Engineer: The target is a type II toxin-antitoxin system HicB family antitoxin: MFVVYPAIFLKGFDGGYTVNVPDLDGCLTEGKNLYEAFEMAEDAICSYLFEHYIDKIAFPPASDISNIEIKLDEEEKLIFDLSGSFISYVHANVGEFIKRSENKAVKKTLSIPSYLNEIGISKGVNFSQILQDALKNEFNLS

The starting minibinder is: MKEADKLFDDFVKIAKELGLSIFEAQVRHELYFQVYEFAKEKGVSPLILVARFRKKREELAKQ

Predicted structure:
């Protein structure tokens, strides 16, 4: 499951980049340098589309890069160097991202009320599995 | 700007309570989704806030 979206790379006068993907409303990220900005853009596209995949919603269509224009208001022009900013296609392997997300386990340290811990132990509960199931429910994941 | 800085500080606090790293890509994407929603509500540029929060994140990385 491969996608390609045009992304706007805004160069900050401080040397970092802010990235947005116009076809993916609210898909914003940043990088301290160009390499990180591209890596974060790919990951941001995957993270954004992962929610569409989960909800079984079609991915937004990608615009032609020639139809995208960088527009900055007066305040933004004080932060971003338009001459150093550009538009580029960013490709992403959403299928591989989904596989990594489904198979990844992450250790977390949590605090819970003592009485819940005691009940859970007495019932032989798998706290890790219950947490996973609750988070999947909260995010509407199957 | 003070409300925006509070958003960042609160997010960092909650992430720490949940044992999450604010330097991990997935955590950073959640932050910037919240920045987008905050910016829409307040009528401010999300691009400026993302750049501001990148600098804040870089400052925390030096500690």
């Amino acid at each position: 499951m491969f996608v390609v979206y045009p992304a706007i790379f805004l160069k900050g006068f401080d040397g970092g980049y802010t990235v947005n993907v116009p076809d993916l409303d609210g898909c914003l990220t940043e990088g301290k340098n160009l390499y990180e900005a591209f890596e974060m853009a790919e990951d941001a596209i995957c993270s954004y589309l992962f929610e569409h995949y989960i909800d079984k919603i079609a991915f937004p269509p990608a615009s032609d890069i020639s139809n995208i224009e960088i527009k900055l208001d007066e305040e933004e022009k004080l932060i971003f160097d338009l001459s150093g900013s550009f538009i580029s296609y960013v490709h992403a392997n959403v299928g591989e991202f989904i596989k990594r997300s489904e198979n990844k386990a992450v250790k977390k340290t949590l605090s819970i009320p003592s009485y819940l811990n005691e009940i859970g132990i007495s019932k032989g509960v798998n706290f890790s599995q219950i947490l996973q199931d609750a988070l999947k429910n909260e995010f509407n994941l199957s | 700007m003070k409300e925006a800085d509070k958003l960042f500080d609160d997010f960092v606090k909650i992430a720490k309570e949940l044992g999450l790293s604010i330097f991990e890509a997935q955590v950073r994407h959640e932050l910037y989704f919240q920045v987008y929603e905050f910016a829409k509500e307040k009528g401010v540029s999300p691009l400026i806030l993302v750049a501001r929060f990148r600098k804040k994140r870089e400052e925390l990385a030096k500690q």

Analyst: All structures and outcomes here come from computation, not from experiment.

Engineer: Is the binder mutation Arg54→Asn likely to harm binding?

Analyst: Yes, likely very harmful. Arg54, on helix 3, forms a salt bridge with target Asp14 and lies against Gly16, Glu30 and Gly31. Short, neutral asparagine presumably cannot replace that, though the variant yields no reliable pose to inspect. The starting design remains the parent sequence.

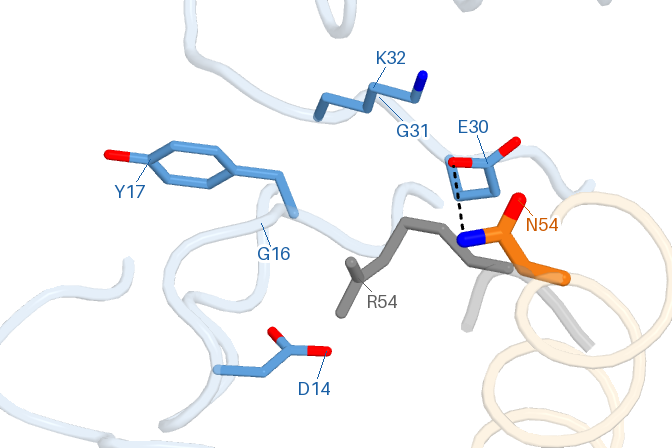
Arg54→Asn near target Asp14, Gly16 and Glu30, with the old side chain gray, the new one orange and target residues blue. Here and below, any dashes link polar atoms that lie close in one sampled model; the description keeps to bonds found in a majority of the models.

Engineer: How does Arg54→Asn + Glu58→Trp change affinity?

Analyst: Probably lowers it sharply. Asn54 hydrogen-bonds to the backbone of target Gly31, and Trp58 rests on target Gly16 and Lys32. These apparently cannot offset losing the Asp14 salt bridge and, as the binder shifts, the one between its Arg28 and target Glu36.

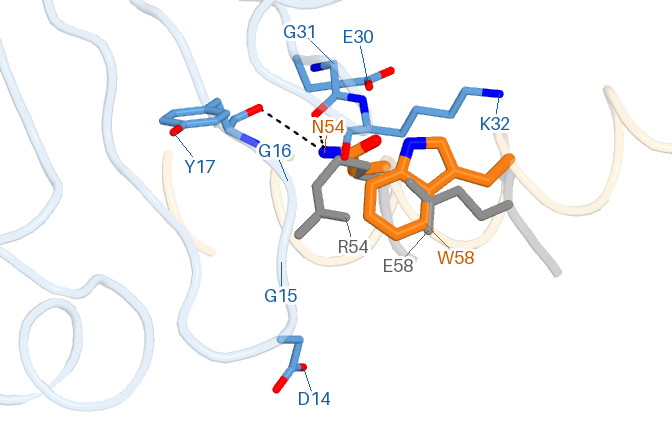
Arg54→Asn + Glu58→Trp near target Asp14, Gly16, Gly31 and Lys32.

Engineer: Which direction does binding move with Glu3→Lys + Arg54→Leu?

Analyst: Downward, by prediction. Position 3, on helix 1, has no lasting target contact either way. Leucine covers much the same target surface as arginine but cannot pair with Asp14, so the missing charge is the likelier cause.

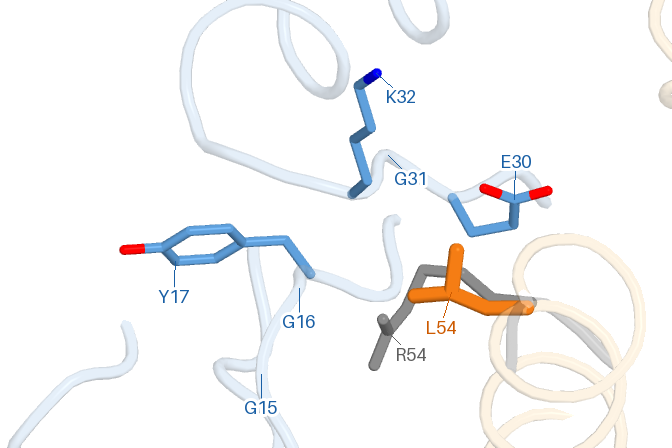
Arg54→Leu near target Gly16, Glu30 and Lys32, with the old binder laid onto the new pose.

Engineer: Is Val50→His likely to be harmful?

Analyst: Yes, likely severely. Val50, on helix 3, sits against target Thr18, Leu28 and Glu30. Histidine adds hydrogen bonds to Thr18 and the Thr29 backbone, but the binder moves and its Pro46, Leu47 and Ala51 lose contacts. The site seems to suit a compact, nonpolar side chain.

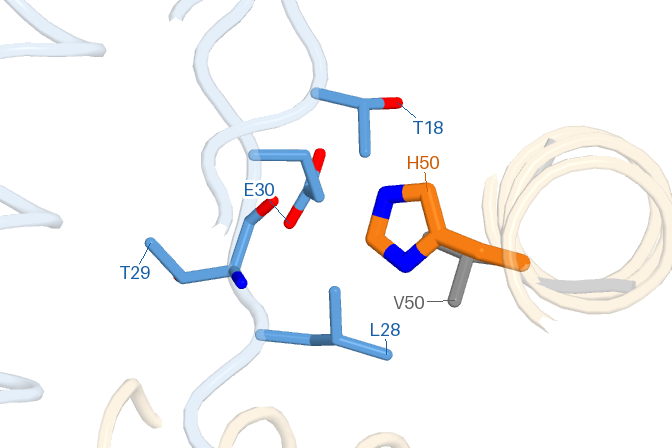
Val50→His near target Thr18, Leu28 and Thr29, with the old binder laid onto the new pose.

Engineer: How does Leu47→Phe change affinity?

Analyst: Probably leaves it about unchanged. The ring keeps this helix 3 position's contacts with target Leu10, Asn20 and Phe80, adding Thr18 and Leu28. Binder Pro46 meanwhile leaves Leu28, and Arg54 leaves Gly31, perhaps cancelling the gain. Leucine stays.

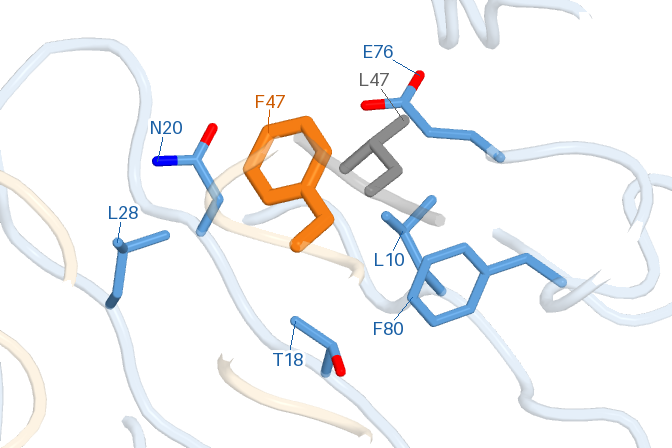
Leu47→Phe among target Leu10, Thr18, Asn20, Leu28 and Phe80.

Engineer: Which way does binding move with Arg28→Lys + Tyr36→Ile?

Analyst: Steeply downward, in the prediction. Both sit on helix 2. Arg28 forms salt bridges with target Glu30 and Glu36, whereas lysine, despite its charge, holds no stable contact. Isoleucine lacks the hydroxyl for Tyr36's hydrogen bond to target Asp25. Either loss could be responsible.

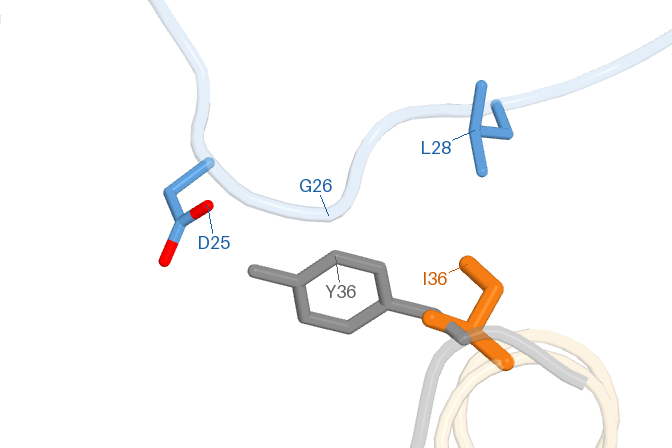
Tyr36→Ile beside target Asp25, Gly26 and Leu28.

Engineer: Is Glu58→Ala likely to hurt binding?

Analyst: No, likely neutral. Glu58 only grazes target Lys32, so alanine seems to have little to lose there. Binder Arg57 also loses its salt bridge to target Glu36, without evident cost. The mutation is not kept.

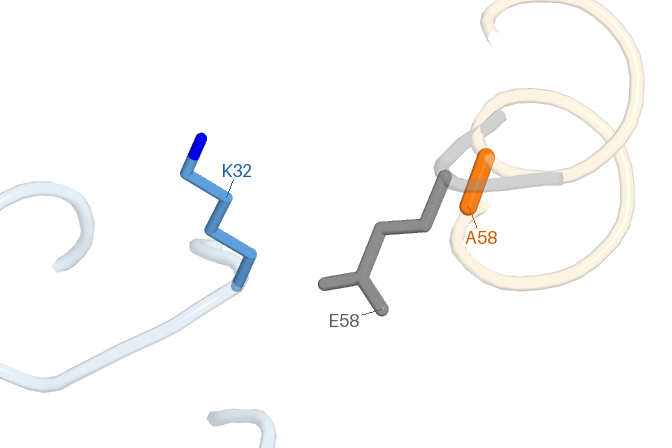
Glu58→Ala beside target Lys32.

Engineer: What does Leu47→His + Arg54→Lys do to affinity?

Analyst: Probably lowers it. Histidine keeps leucine's partners but puts a polar ring against the target's hydrophobic Leu10 and Phe80. Lysine stays positive yet loses target Asp14 and Gly31. This round cannot separate the two effects.

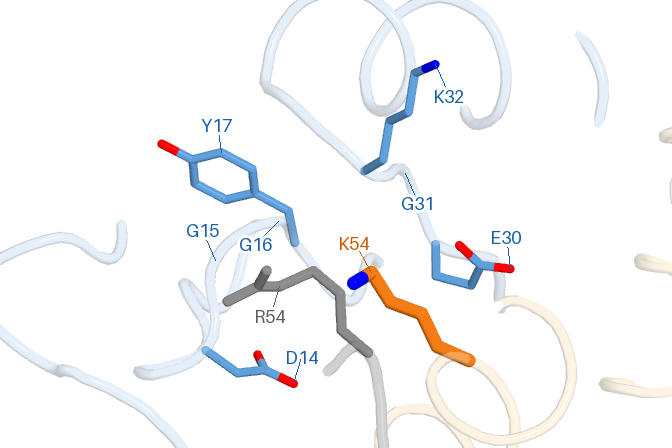
Arg54→Lys near target Asp14, Gly16, Glu30 and Gly31.

Engineer: Which direction does binding take with Ile48→His + Glu58→Gln?

Analyst: Far downward, as computed. Ile48, on helix 3, lies against Glu75, Glu76 and Ile79 of a target helix. Since position 58 tolerates alanine, I suspect the loss of isoleucine's nonpolar packing, but there is no dependable pose to confirm it.

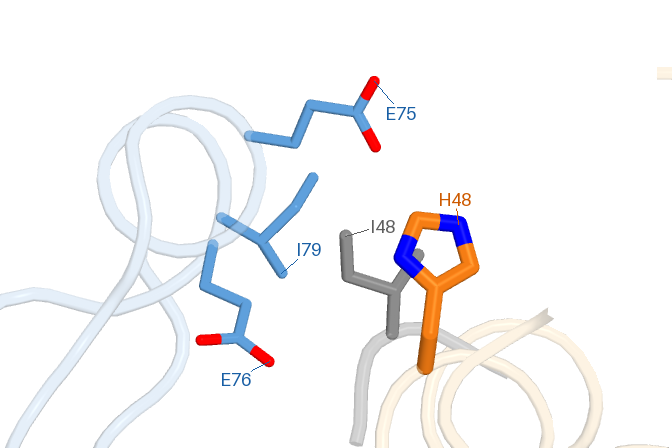
Ile48→His near target Glu75, Glu76 and Ile79, with the variant laid onto the earlier design's pose.

Engineer: Is Glu24→Trp + Arg54→Thr likely to be harmful?

Analyst: Yes, likely harmful. Loop position 24 makes no consistent contact before or after. Thr54 reaches only target Glu30, and the pose changes. Every variant replacing Arg54 has fared worse, suggesting that both its reach and its charged tip matter.

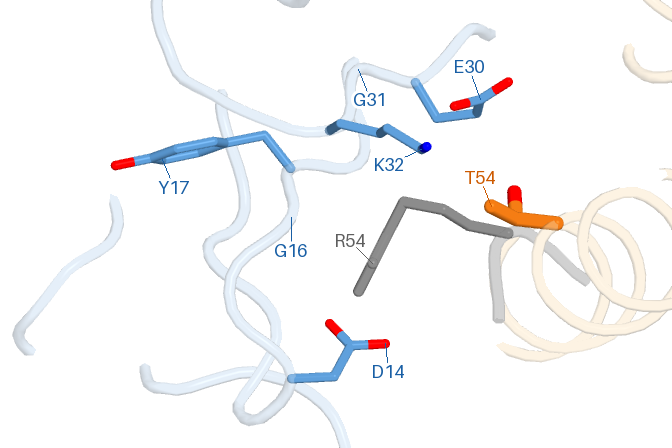
Arg54→Thr near target Asp14, Gly16 and Glu30.

Engineer: How does Ala51→Ser change affinity?

Analyst: Probably leaves it about the same. Both small side chains touch target Phe80 from helix 3, and the added hydroxyl finds no new partner. The parent sequence is still the starting design.

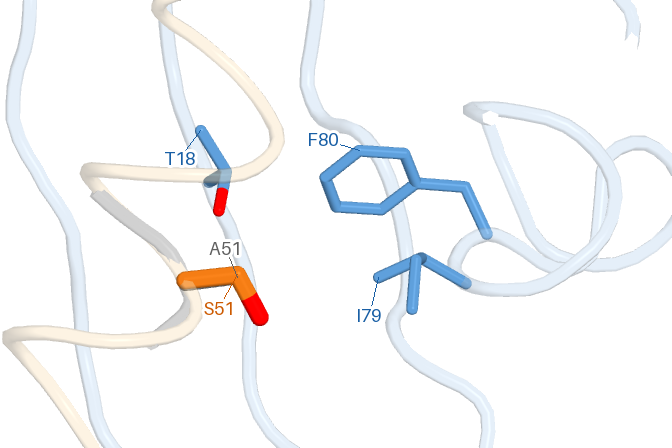
Ala51→Ser near target Thr18, Ile79 and Phe80.

Engineer: Which way does binding move with His29→Phe + Lys55→Ala?

Analyst: Upward, by prediction. His29, on helix 2, hydrogen-bonds to target Asp43 and the Ala44 backbone. Phenylalanine instead nestles among target Cys27, Ala44, Ser47 and Tyr48, while binder Ala25 and the Gln26 backbone engage Asp43. Lys55 only brushes target Asp14, and alanine loses that touch. Hydrophobic packing at 29 is a plausible explanation, though neither mutation is tested alone. Both enter the parent sequence.

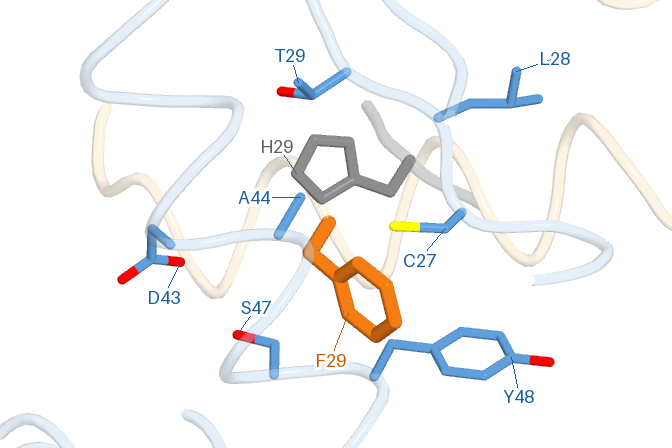
His29→Phe among target Cys27, Asp43, Ala44, Ser47 and Tyr48.

Engineer: Is Phe23→Gln likely to harm binding?

Analyst: No, likely beneficial. Neither side chain at this loop position holds a target contact, and binder Gln26 loses its backbone hydrogen bond to target Asp43, so the contacts do not explain the gain. Gln23 joins the parent sequence.

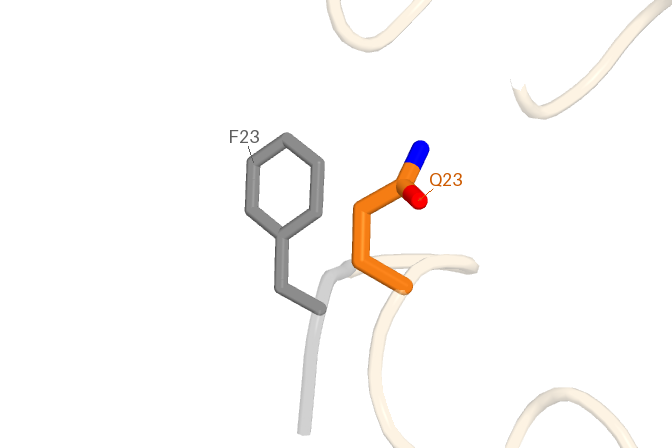
Phe23→Gln, with no target residue close enough to draw.

Engineer: How does Phe11→Tyr + Tyr32→Gly change affinity?

Analyst: Probably lowers it. Position 11, on helix 1, has no regular target partner. Tyr32 lies across target Leu28, Thr29 and Glu30 and hydrogen-bonds to Glu30. Glycine gives up nearly all that contact and may also loosen helix 2, making it the likelier cause.

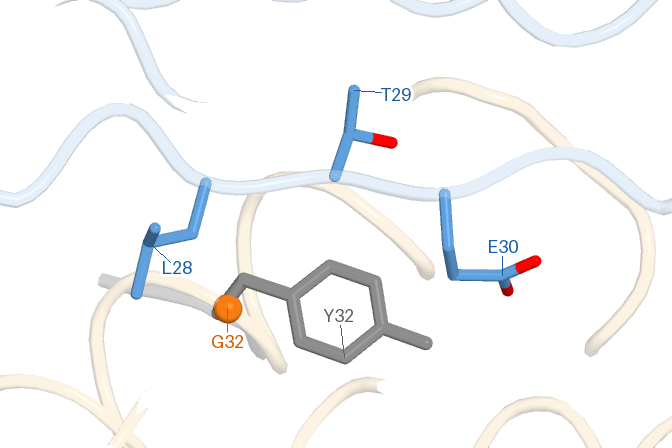
Tyr32→Gly beside target Leu28, Thr29 and Glu30.

Engineer: Which direction does binding move with Ile14→Asp + Leu47→Tyr?

Analyst: Nowhere much; it is predicted to stay flat. On helix 1, position 14 trades packing against target Phe127 for a salt bridge with Lys107. Tyr47 keeps leucine's partners, adds target Thr18, Leu28 and Leu72, and hydrogen-bonds to Asn20. The mutations may each be neutral or may cancel, and neither is kept.

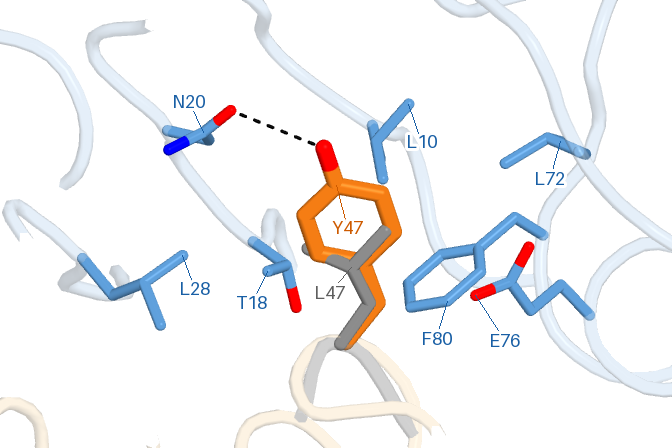
Leu47→Tyr among target Leu10, Asn20, Leu72 and Phe80.

Engineer: Is Ser45→Tyr likely to be harmful?

Analyst: Yes, likely very harmful. Ser45, in the loop before helix 3, hydrogen-bonds to target Glu76. Tyrosine carries its hydroxyl on a bulky ring that may not fit there, although no trustworthy pose emerges to show this.

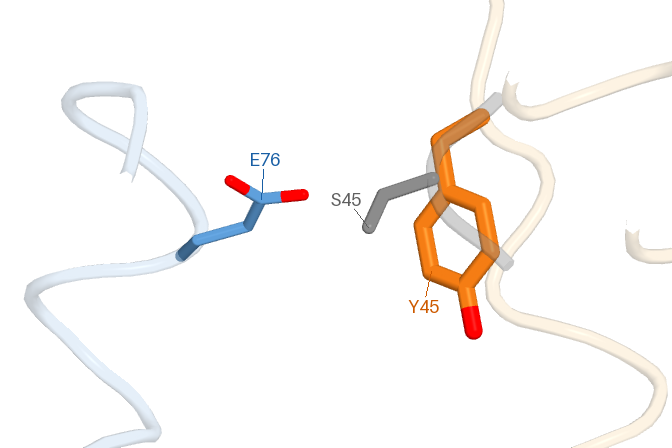
Ser45→Tyr beside target Glu76, with the variant laid onto the earlier design's pose.

Engineer: What does Glu17→Thr + Tyr36→Leu do to affinity?

Analyst: Probably lowers it greatly. Glu17, on helix 1, merely skims target Ser128, and threonine loses that. Leu36 retains target Gly26 but loses Leu28 and the Asp25 hydrogen bond. Both aliphatic replacements of Tyr36 accompany large drops, suggesting its ring and hydroxyl matter, though each comes with another mutation.

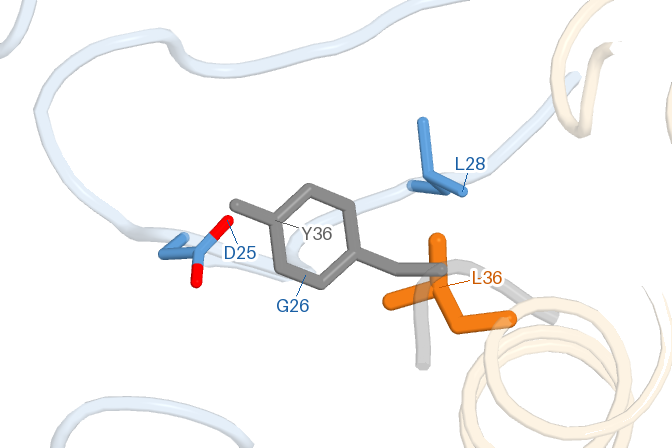
Tyr36→Leu beside target Asp25, Gly26 and Leu28.

Engineer: Which way does binding move with Arg57→Ala?

Analyst: Sharply downward, as modelled. Alanine removes this helix 3 position's salt bridges to target Glu30 and Glu36. The Glu58→Ala variant loses the Glu36 bridge at little cost, so what counts may be the Glu30 bridge, or keeping some pairing with this acidic patch.

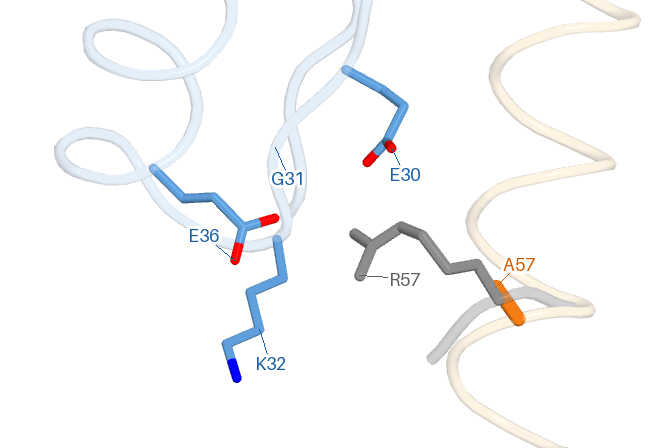
Arg57→Ala near target Glu30, Lys32 and Glu36.

Engineer: Is Leu47→Ser likely to hurt binding?

Analyst: Yes, likely a great deal. Serine touches target Phe80 but no longer Leu10 or Asn20, and binder Ala25 and Gln26 lose contacts as the pose changes. With phenylalanine tolerated here, the site appears to need hydrophobic bulk.

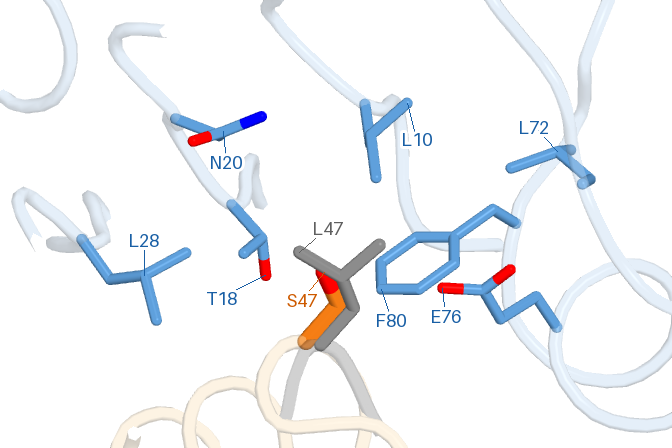
Leu47→Ser among target Leu10, Asn20 and Phe80.

Engineer: Which design comes out best overall?

Analyst: The one carrying Phe23→Gln + His29→Phe + Lys55→Ala. It is predicted to bind far better than the start, with a confidently modelled interface: MKEADKLFDDFVKIAKELGLSIQEAQVRFELYFQVYEFAKEKGVSPLILVARFRAKREELAKQ

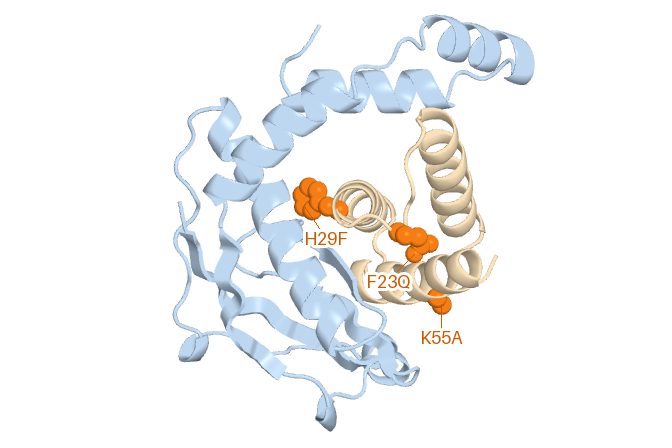
The final complex, with the target pale blue, the binder pale orange and side chains that differ from the start as orange spheres.

Engineer: What does this target want from a binder?

Analyst: The predictions favor arginines facing its acidic residues: binder Arg54 at target Asp14, and Arg57 and probably Arg28 at Glu30 and Glu36. They favor nonpolar packing along binder helix 3, with leucine or an aromatic at 47, compact valine at 50 and probably isoleucine at 48, preceded by a small hydrogen-bonding Ser45. On helix 2, paired mutations point to Phe29 against target Tyr48, and to Tyr32 and Tyr36 hydrogen-bonding with target Glu30 and Asp25. Binder Gln23 is preferred to phenylalanine for unclear reasons, while 51 and 58 tolerate modest changes.

The predictions argue against shortening the arginines or assuming lysine can replace them, removing the interface tyrosines, adding bulk at 45, and putting polar side chains at 47, 48 or 50.